The binder covered a mostly helical surface of a SAV-6107-like HEPN domain-containing protein from Gemmatimonadota, where leucines and other nonpolar side chains lie among acidic residues, beside a lysine-rich stretch that includes a short loop.

Target sequence: MPSKSAPRPPAPSDHPVRDAADALCRAAQESSHQHDRLARVLKHGLDDLELEGVAEVVDLCDGILVKATARYEMVAADGRARDEAWWRAANALWMAAREYCRRHAQSDAVATRLKKHGTKELSEISVEYELELSARMALRQALAGYLAIRPEAA

The starting binder was a 122-residue nanobody (VHH): QVQLQESGGGLVQAGGSLRLSCAASGNIGSNSIMGWYRQAPGKEREFVASITYGGNTNYADSVKGRFTISRDNAKNTVYLQMNSLKPEDTAVYYCAVGRILGSGSLAFIEYWGQGTQVTVSS

Here is the predicted structure of the unmutated complex.
Amino acid sequence: MPSKSAPRPPAPSDHPVRDAADALCRAAQESSHQHDRLARVLKHGLDDLELEGVAEVVDLCDGILVKATARYEMVAADGRARDEAWWRAANALWMAAREYCRRHAQSDAVATRLKKHGTKELSEISVEYELELSARMALRQALAGYLAIRPEAA
Amino acid sequence: QVQLQESGGGLVQAGGSLRLSCAASGNIGSNSIMGWYRQAPGKEREFVASITYGGNTNYADSVKGRFTISRDNAKNTVYLQMNSLKPEDTAVYYCAVGRILGSGSLAFIEYWGQGTQVTVSS
């Protein structure tokens, strides 16, 4: 019969949850970078093809962020709540990303309706834009907090 | 950058007609909404009409049946045909363009004209 002193299996959650948090961090970084680029292009009034190209890249980056947010939620559900600084920073990043993704989806639904059916008020989208912007700023703060704990995630 | 140039305002007798035009410089894209708003003295700005790139229209109740909005996508120009004008249509009329980029909320851009006066005498 095999030995009863077999080594304990490694803790099952550390690498997968950490990998998911790091992927979320990278997705949030790239999303933040491309939003900054879009803001600069909008401010300078550059040619419309360049503007559309940057907006398409932003869309792709935010799509990746949505997927990374969902993956962290799925992977972290297999782990236990923890009171370590790393786990608190990863959870804060995830919560901010989830809220941003929710606001982004709401803003996109409004924009889609406006493109198809029009509007009686052009400022209708600006309320959703301000809410999304606030969520993006909170995401930047949570991202900075995660990187302060885990700079190698950059 | 998009600039809007309005034309067609003026003085007209009640029951008459005017046609407003607004040309947008630059490419406003296939996700643009063009429209007209107006502001009478002592009143808040109000919606008049809008039209999507695909031709879907919206009108304020006060102008339905009398005003027709249309656009020429090749010229990036929106028109407002105003028939059966009433003194209460007297206002400064503003052209507006909303442009939605990508996932719309990211870069919804509003452009506004300087306005053109429409005065309807009784």

Numbering runs sequentially along each chain, not by an antibody scheme. At the start, the binder's CDR2 loop and nearby framework lay against the lysine-rich stretch, CDR1 touched target D48, L114, K115 and L122, and CDR3 reached across the helices. All structures and binding outcomes were computed, not measured. Each trial made replacements in the working design, the best binder so far, and was compared with it.

## Trial 1: V97->I

The call for V97->I was that predicted binding stayed flat. In CDR3, valine had only grazed target L122, and the larger isoleucine found no lasting contact. Binder I33 and Y37 lost their contacts with that same leucine, at no evident cost. V97 stayed.

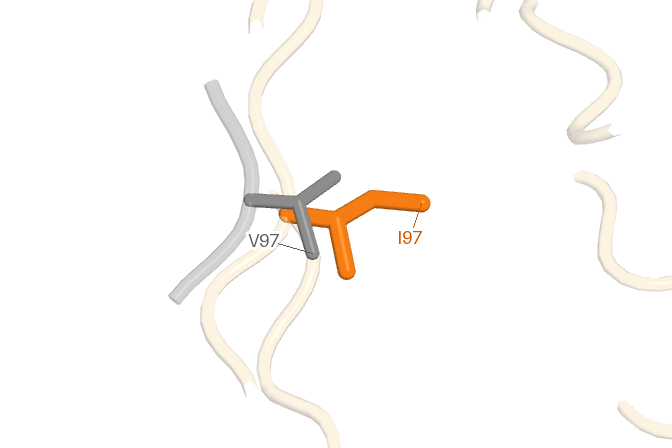
V97->I, with the old side chain gray and the new one orange; target residues, blue in these close-ups, are too distant to be drawn here. Throughout, dashed lines are the polar contacts of just the one model drawn; the description keeps to bonds found in a majority of the models.

## Trial 2: V97->E and R99->Y

The predicted effect of V97->E with R99->Y on binding was unfavorable. Binder R99, in CDR3, had formed a salt bridge with target D48, and the variant could not be placed reliably on the target. Removing a positive charge and adding a negative one may have suited this acidic surface poorly, though neither replacement was tested alone. Both were dropped.

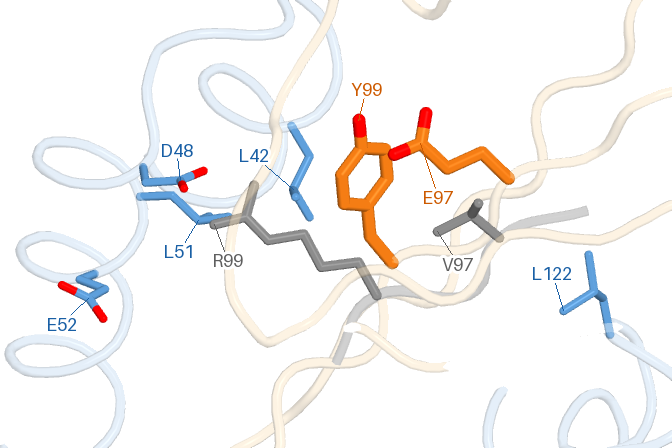
R99->Y and V97->E, with target L42, D48, L51, E52 and L122.

## Trial 3: T52->S and V97->A

T52->S with V97->A gave a worse predicted binder. In CDR2, T52 had rested against target H117, while binder V97 lay at the edge of contact. Both replacements removed carbon and might have loosened the packing, but no dependable bound structure emerged to show which mattered. Neither was kept.

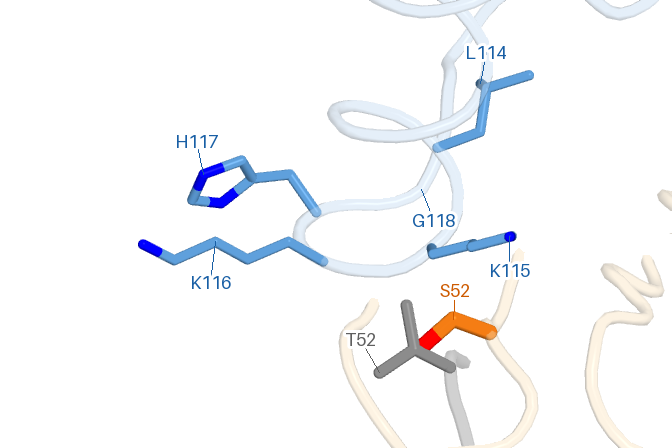
T52->S, with target L114, K115, K116, H117 and G118.

## Trial 4: G102->N

G102->N was expected to bind neither tighter nor looser than the working design. This CDR3 glycine had skimmed target A55, D59 and K115, and asparagine still only brushed the latter pair. Binder L106 gained packing against target S107 and I125, and binder Y37 a hydrogen bond to the backbone of target K120, while binder S103 lost its backbone bond to target D59. These shifts may have cancelled out, and glycine stayed.

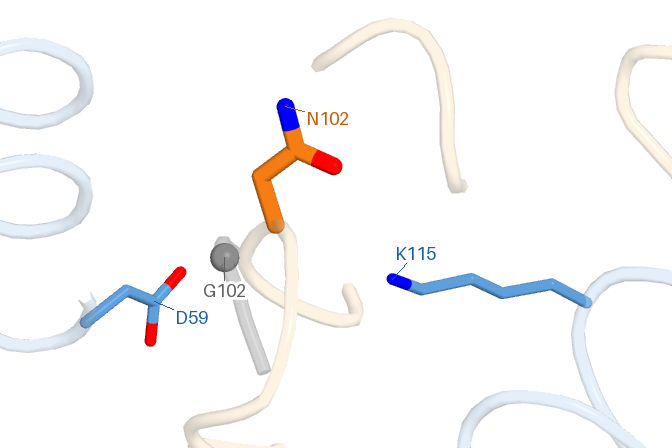
G102->N, with target D59 and K115.

## Trial 5: I33->A

For I33->A, predicted binding went down. The CDR1 isoleucine had packed against target L114 and L122, and with alanine the binder's placement became uncertain. A lone methyl group was probably too short to cover these leucines, so I33 was retained.

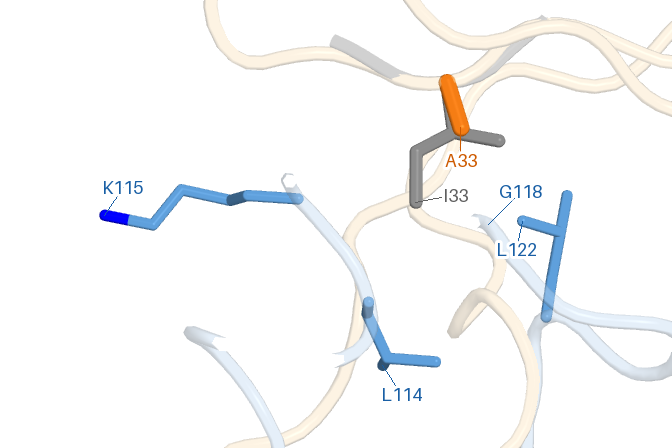
I33->A, with the variant laid onto the earlier design's pose beside target L114, K115, G118 and L122.

## Trial 6: Y59->W and F108->I

The computed effect of Y59->W with F108->I on binding was essentially null. In CDR2, tyrosine had scarcely reached target K120, whereas tryptophan hydrogen-bonded to it through the binder backbone. In CDR3, isoleucine kept the phenylalanine's packing against target I125 but not L122. A gain may have offset a loss, or both may have been minor. Neither replacement was carried forward.

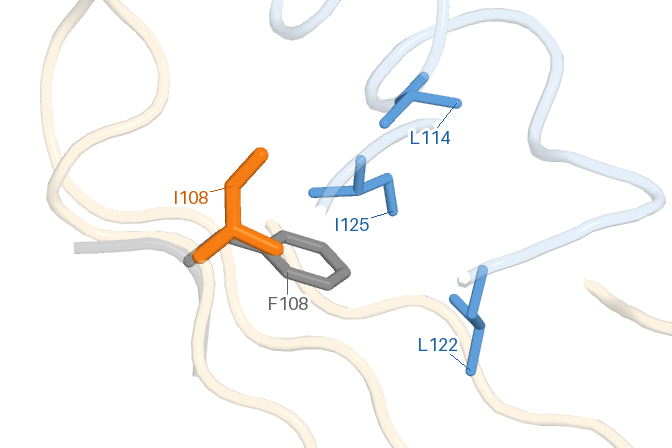
F108->I, with target L114, L122 and I125.

## Trial 7: T52->H and L101->F

T52->H with L101->F made a worse binder in the prediction. Binder T52 had lain against target H117, and binder L101, in CDR3, against target L51. Either new ring could have crowded its site, but the variant had no trustworthy bound arrangement from which to tell. Both were discarded.

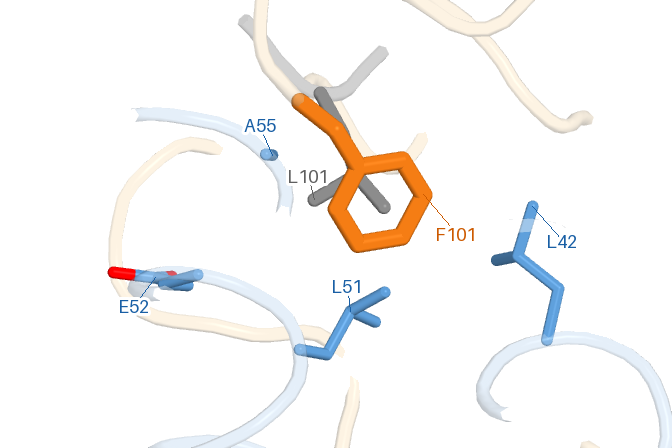
L101->F, with target L42, L51, E52 and A55.

## Trial 8: S103->K

S103->K was predicted to bind more tightly than the working design. The CDR3 serine had hydrogen-bonded to target D59 through both backbone and side chain. Lysine kept the backbone bond, packed against that aspartate and added a backbone bond to target K115. Binder L106 also gained packing against target D59, although binder I33 and Y37 lost contacts with target L122. A long, positive side chain plausibly suited the acidic surroundings, even without a salt bridge. K103 entered the working design.

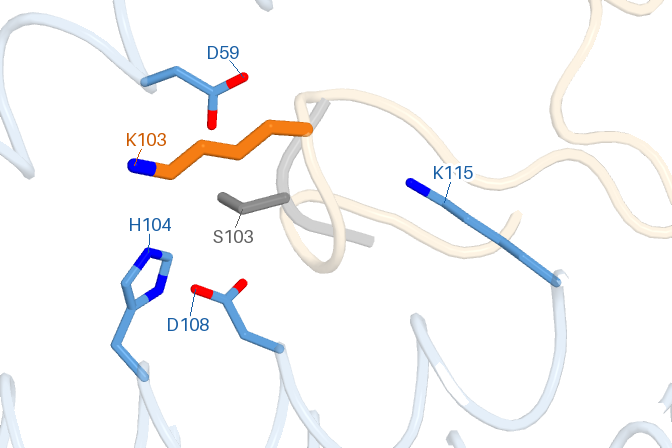
S103->K, with target D59, H104, D108 and K115.

## Trial 9: F108->M

The call for F108->M was flat modelled binding. Phenylalanine had by now been touching target L122, I125 and Y129, and methionine held all but the tyrosine. Other contacts shifted, including loss of the bond from binder K103 to target K115. A flexible nonpolar chain apparently could substitute for the ring without adding anything, and F108 stayed.

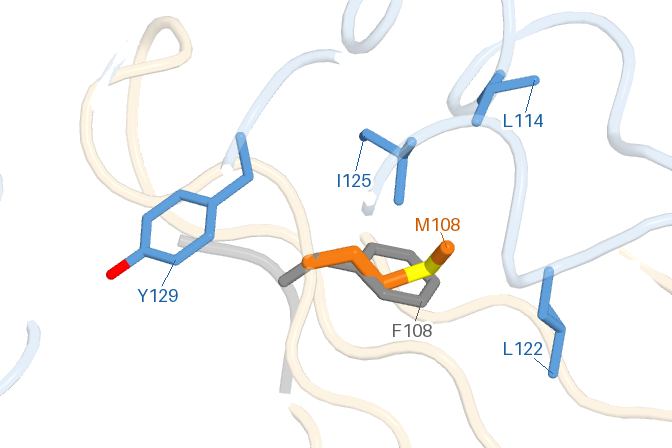
F108->M, with target L114, L122, I125 and Y129.

## Trial 10: S105->A

The predicted effect of S105->A on binding was negligible. This CDR3 serine had sat against target S107 and D108, whereas alanine touched target Y129. Binder T52 lost its packing against target H117, and binder K103 its backbone bond to target D59. The hydroxyl seemed dispensable, but removing it brought no advantage, so the working design was unchanged.

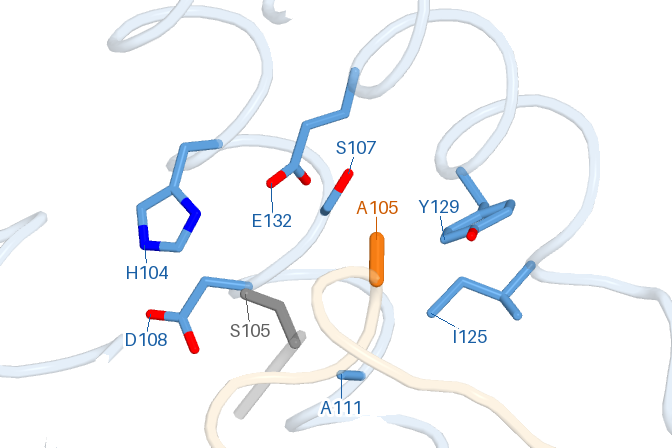
S105->A, with target residues including S107, D108, Y129 and E132.

## Trial 11: K103->V

K103->V yielded a worse predicted binder. Lysine had engaged target D59 and K115, while the valine variant found no reliable placement. Short, branched and nonpolar, valine offered neither serine's hydroxyl nor lysine's charge, which may explain its poor showing beside an aspartate. K103 remained.

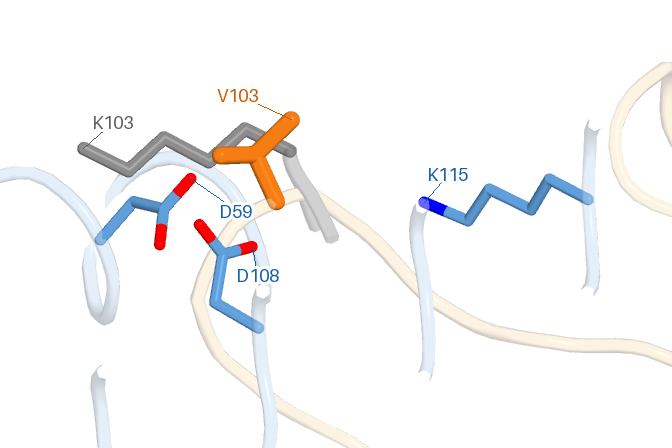
K103->V, with target D59, D108 and K115.

## Trial 12: S105->L

S105->L was expected to bind far more tightly than the working design. Where serine had touched only target S107 and D108, leucine nestled among target S107, V110, A111, I125, E128 and Y129, and its backbone hydrogen-bonded to target S107 and E132. Binder K103 and G104 gained contacts with target D108, though some contacts elsewhere lapsed, including the bond from binder S50 to target T119.

Leucine probably filled a largely nonpolar hollow between the helices that serine and alanine were too small to occupy. L105 was carried forward alongside K103.

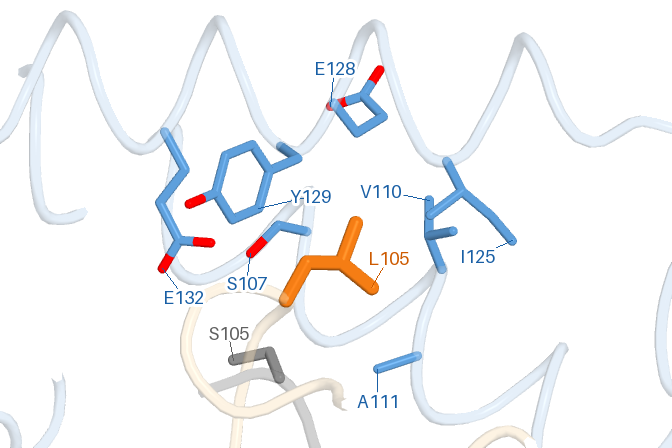
S105->L, with target S107, V110, A111, I125, E128, Y129 and E132.

## Trial 13: G104->S and E110->L

For G104->S with E110->L, both in CDR3, predicted binding went up. Glycine's backbone bond to target D108 gave way to a serine hydrogen bond to target E132, while the backbones of binder K103 and target D108 bonded to each other. Binder E110 had by then no stable partner, whereas leucine packed against target L122, joined by framework W112. Losses included a salt bridge between binder D61 and target K120.

Either a small donor facing a carboxylate or better nonpolar cover for a leucine could explain the gain, and the trial did not separate them. Both replacements were kept.

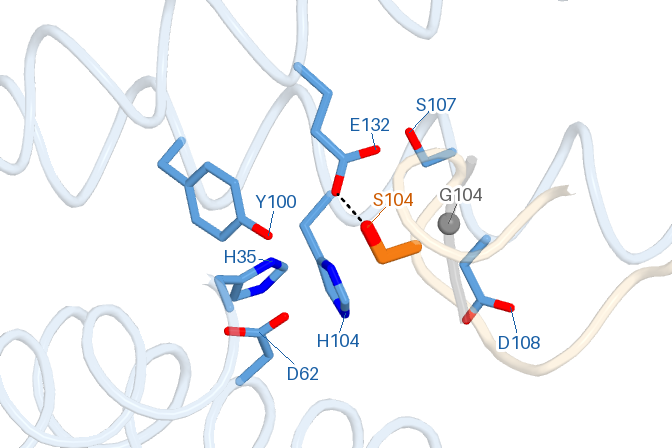
G104->S, with target residues including H104, S107, D108 and E132.

## Trial 14: N27->K

The modelled effect of N27->K on binding was about null. In CDR1, asparagine had hydrogen-bonded to target E52. Lysine formed a salt bridge there, packed against target D48 and E52, and bonded to the aspartate through its backbone. The cost of desolvating and ordering a lysine may have consumed any benefit. N27 stayed.

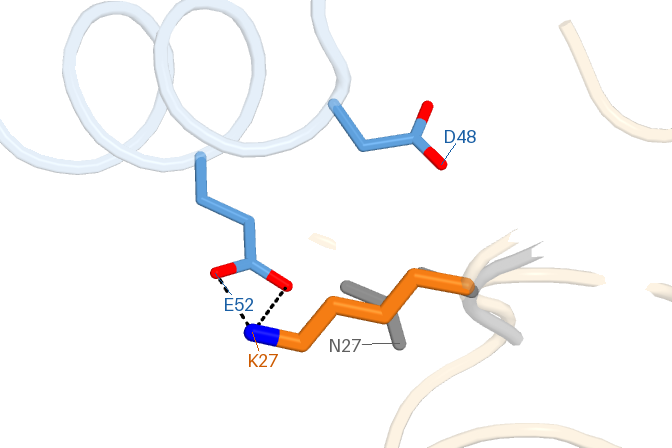
N27->K, with target D48 and E52.

## Trial 15: I100->W and L105->K

I100->W with L105->K produced a worse predicted binder, and its position on the target shifted. In CDR3, I100 had packed against target L114 and K115; tryptophan also reached target A111 and I125 and hydrogen-bonded to target Y129. Lysine gave up the leucine's packing against target S107, V110 and E128 for a salt bridge with target D108 and contacts with target A111, T112 and Y129. The charge may have been unsuited to the hollow, or the tryptophan may have displaced the loop. Neither was adopted.

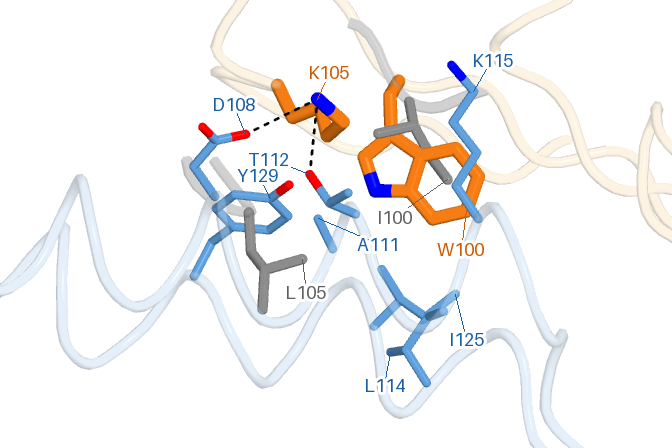
L105->K and I100->W, with the old binder laid onto the new pose beside target D108, A111, T112, L114, K115, I125 and Y129.

## Trial 16: S104->K

S104->K was predicted to bind far more loosely than the working design. Serine's hydrogen bond to target E132 disappeared, and lysine merely leaned on target D108. Binder K103 lost both its packing and its backbone bond with that aspartate, and binder N27 lost its bond to target E52. Since glycine and serine had both been accommodated, lysine was probably too large despite its complementary charge. S104 remained.

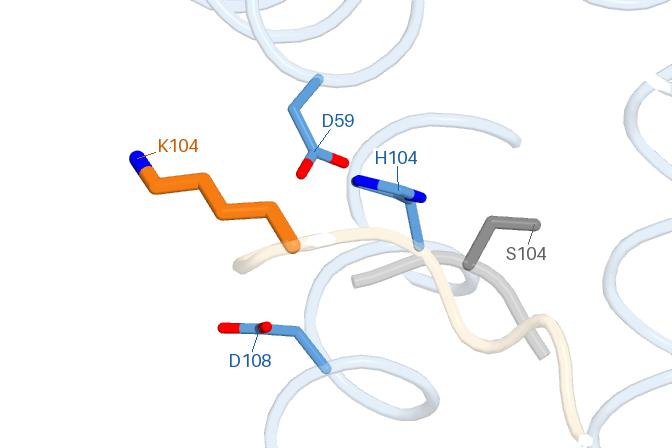
S104->K, with the old binder laid onto the new pose beside target D59, H104 and D108.

## Trial 17: L105->F

The call for L105->F was that predicted binding fell sharply. Phenylalanine preserved leucine's contacts with target S107, V110, E128 and E132 and added target A111, L114, I125 and Y129, so the contacts did not explain the drop. One possibility is that the rigid ring overfilled the hollow. L105 was retained.

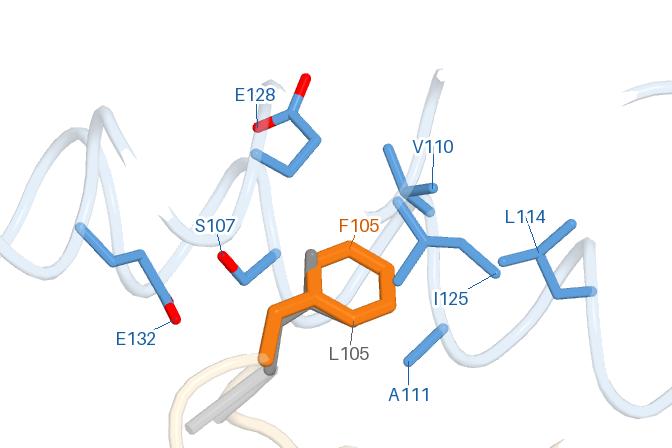
L105->F, with target S107, V110, A111, L114, I125, E128 and E132.

## Trial 18: F108->W

The computed effect of F108->W on binding was strongly unfavorable. Both rings packed against target I125, and the only loss was the contact between binder I100 and target L114, little to account for so large a decline. Because isoleucine and methionine had been tolerated here, excess bulk was a plausible cause. F108 stayed.

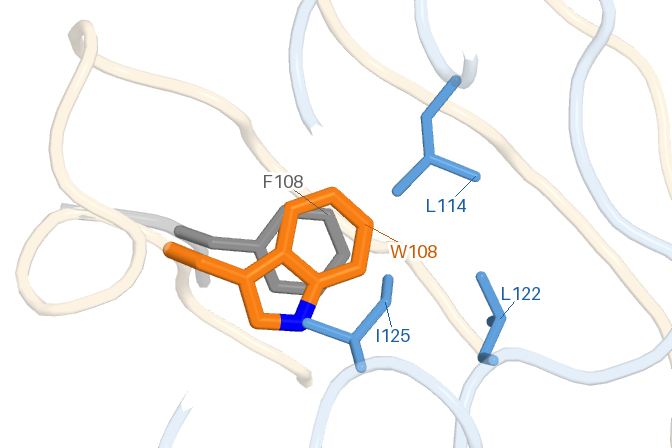
F108->W, with target L114, L122 and I125.

## The resulting design and the target's preferences

The best design came from trial 13 and carried S103->K, G104->S, S105->L and E110->L, all in CDR3. It was predicted to bind far better than the starting nanobody, and its interface was modelled with confidence.

Final sequence: QVQLQESGGGLVQAGGSLRLSCAASGNIGSNSIMGWYRQAPGKEREFVASITYGGNTNYADSVKGRFTISRDNAKNTVYLQMNSLKPEDTAVYYCAVGRILGKSLLAFILYWGQGTQVTVSS

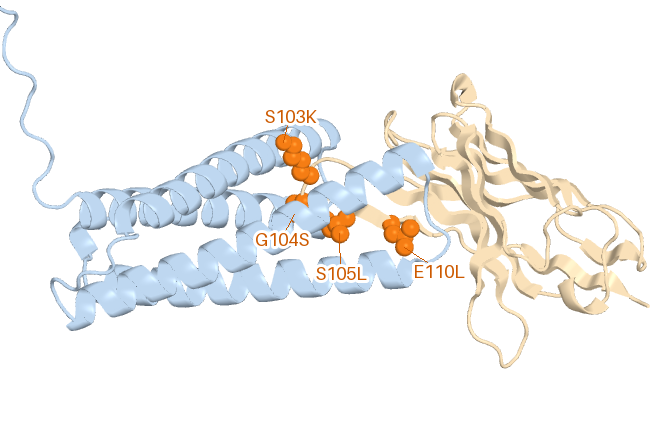
The whole final complex, with the target pale blue, the binder pale orange and the side chains that differ from the start as orange spheres.

The predictions favored, above all, a medium-sized aliphatic side chain at binder position 105, with leucine seated against target S107, V110 and E128. Next to it they favored lysine at 103, against target D59 and D108, and a small residue at 104, where serine reached target E132. That serine and binder L110, against target L122, were introduced only as a pair. Binder position 108 accepted a nonpolar side chain up to the size of phenylalanine against target I125, and position 33 did better with isoleucine than alanine against target L114.

The remaining interface included binder R99 pairing with target D48 and E52, binder I100, L101 and I109 covering target L114, L51 and L42 respectively, and CDR2 lying along target H117 to K120. Replacements at binder positions 52, 99, 100 and 101 appeared only in unfavorable pairs, so their individual requirements remained unresolved.

The predictions argued against valine at binder position 103, lysine at 104, phenylalanine at 105 and tryptophan at 108. Extra contacts or a new salt bridge did not reliably improve modelled binding, which favored moderately sized nonpolar side chains on the target's nonpolar patches and polar or positive ones by its acids, where there appeared to be room for them.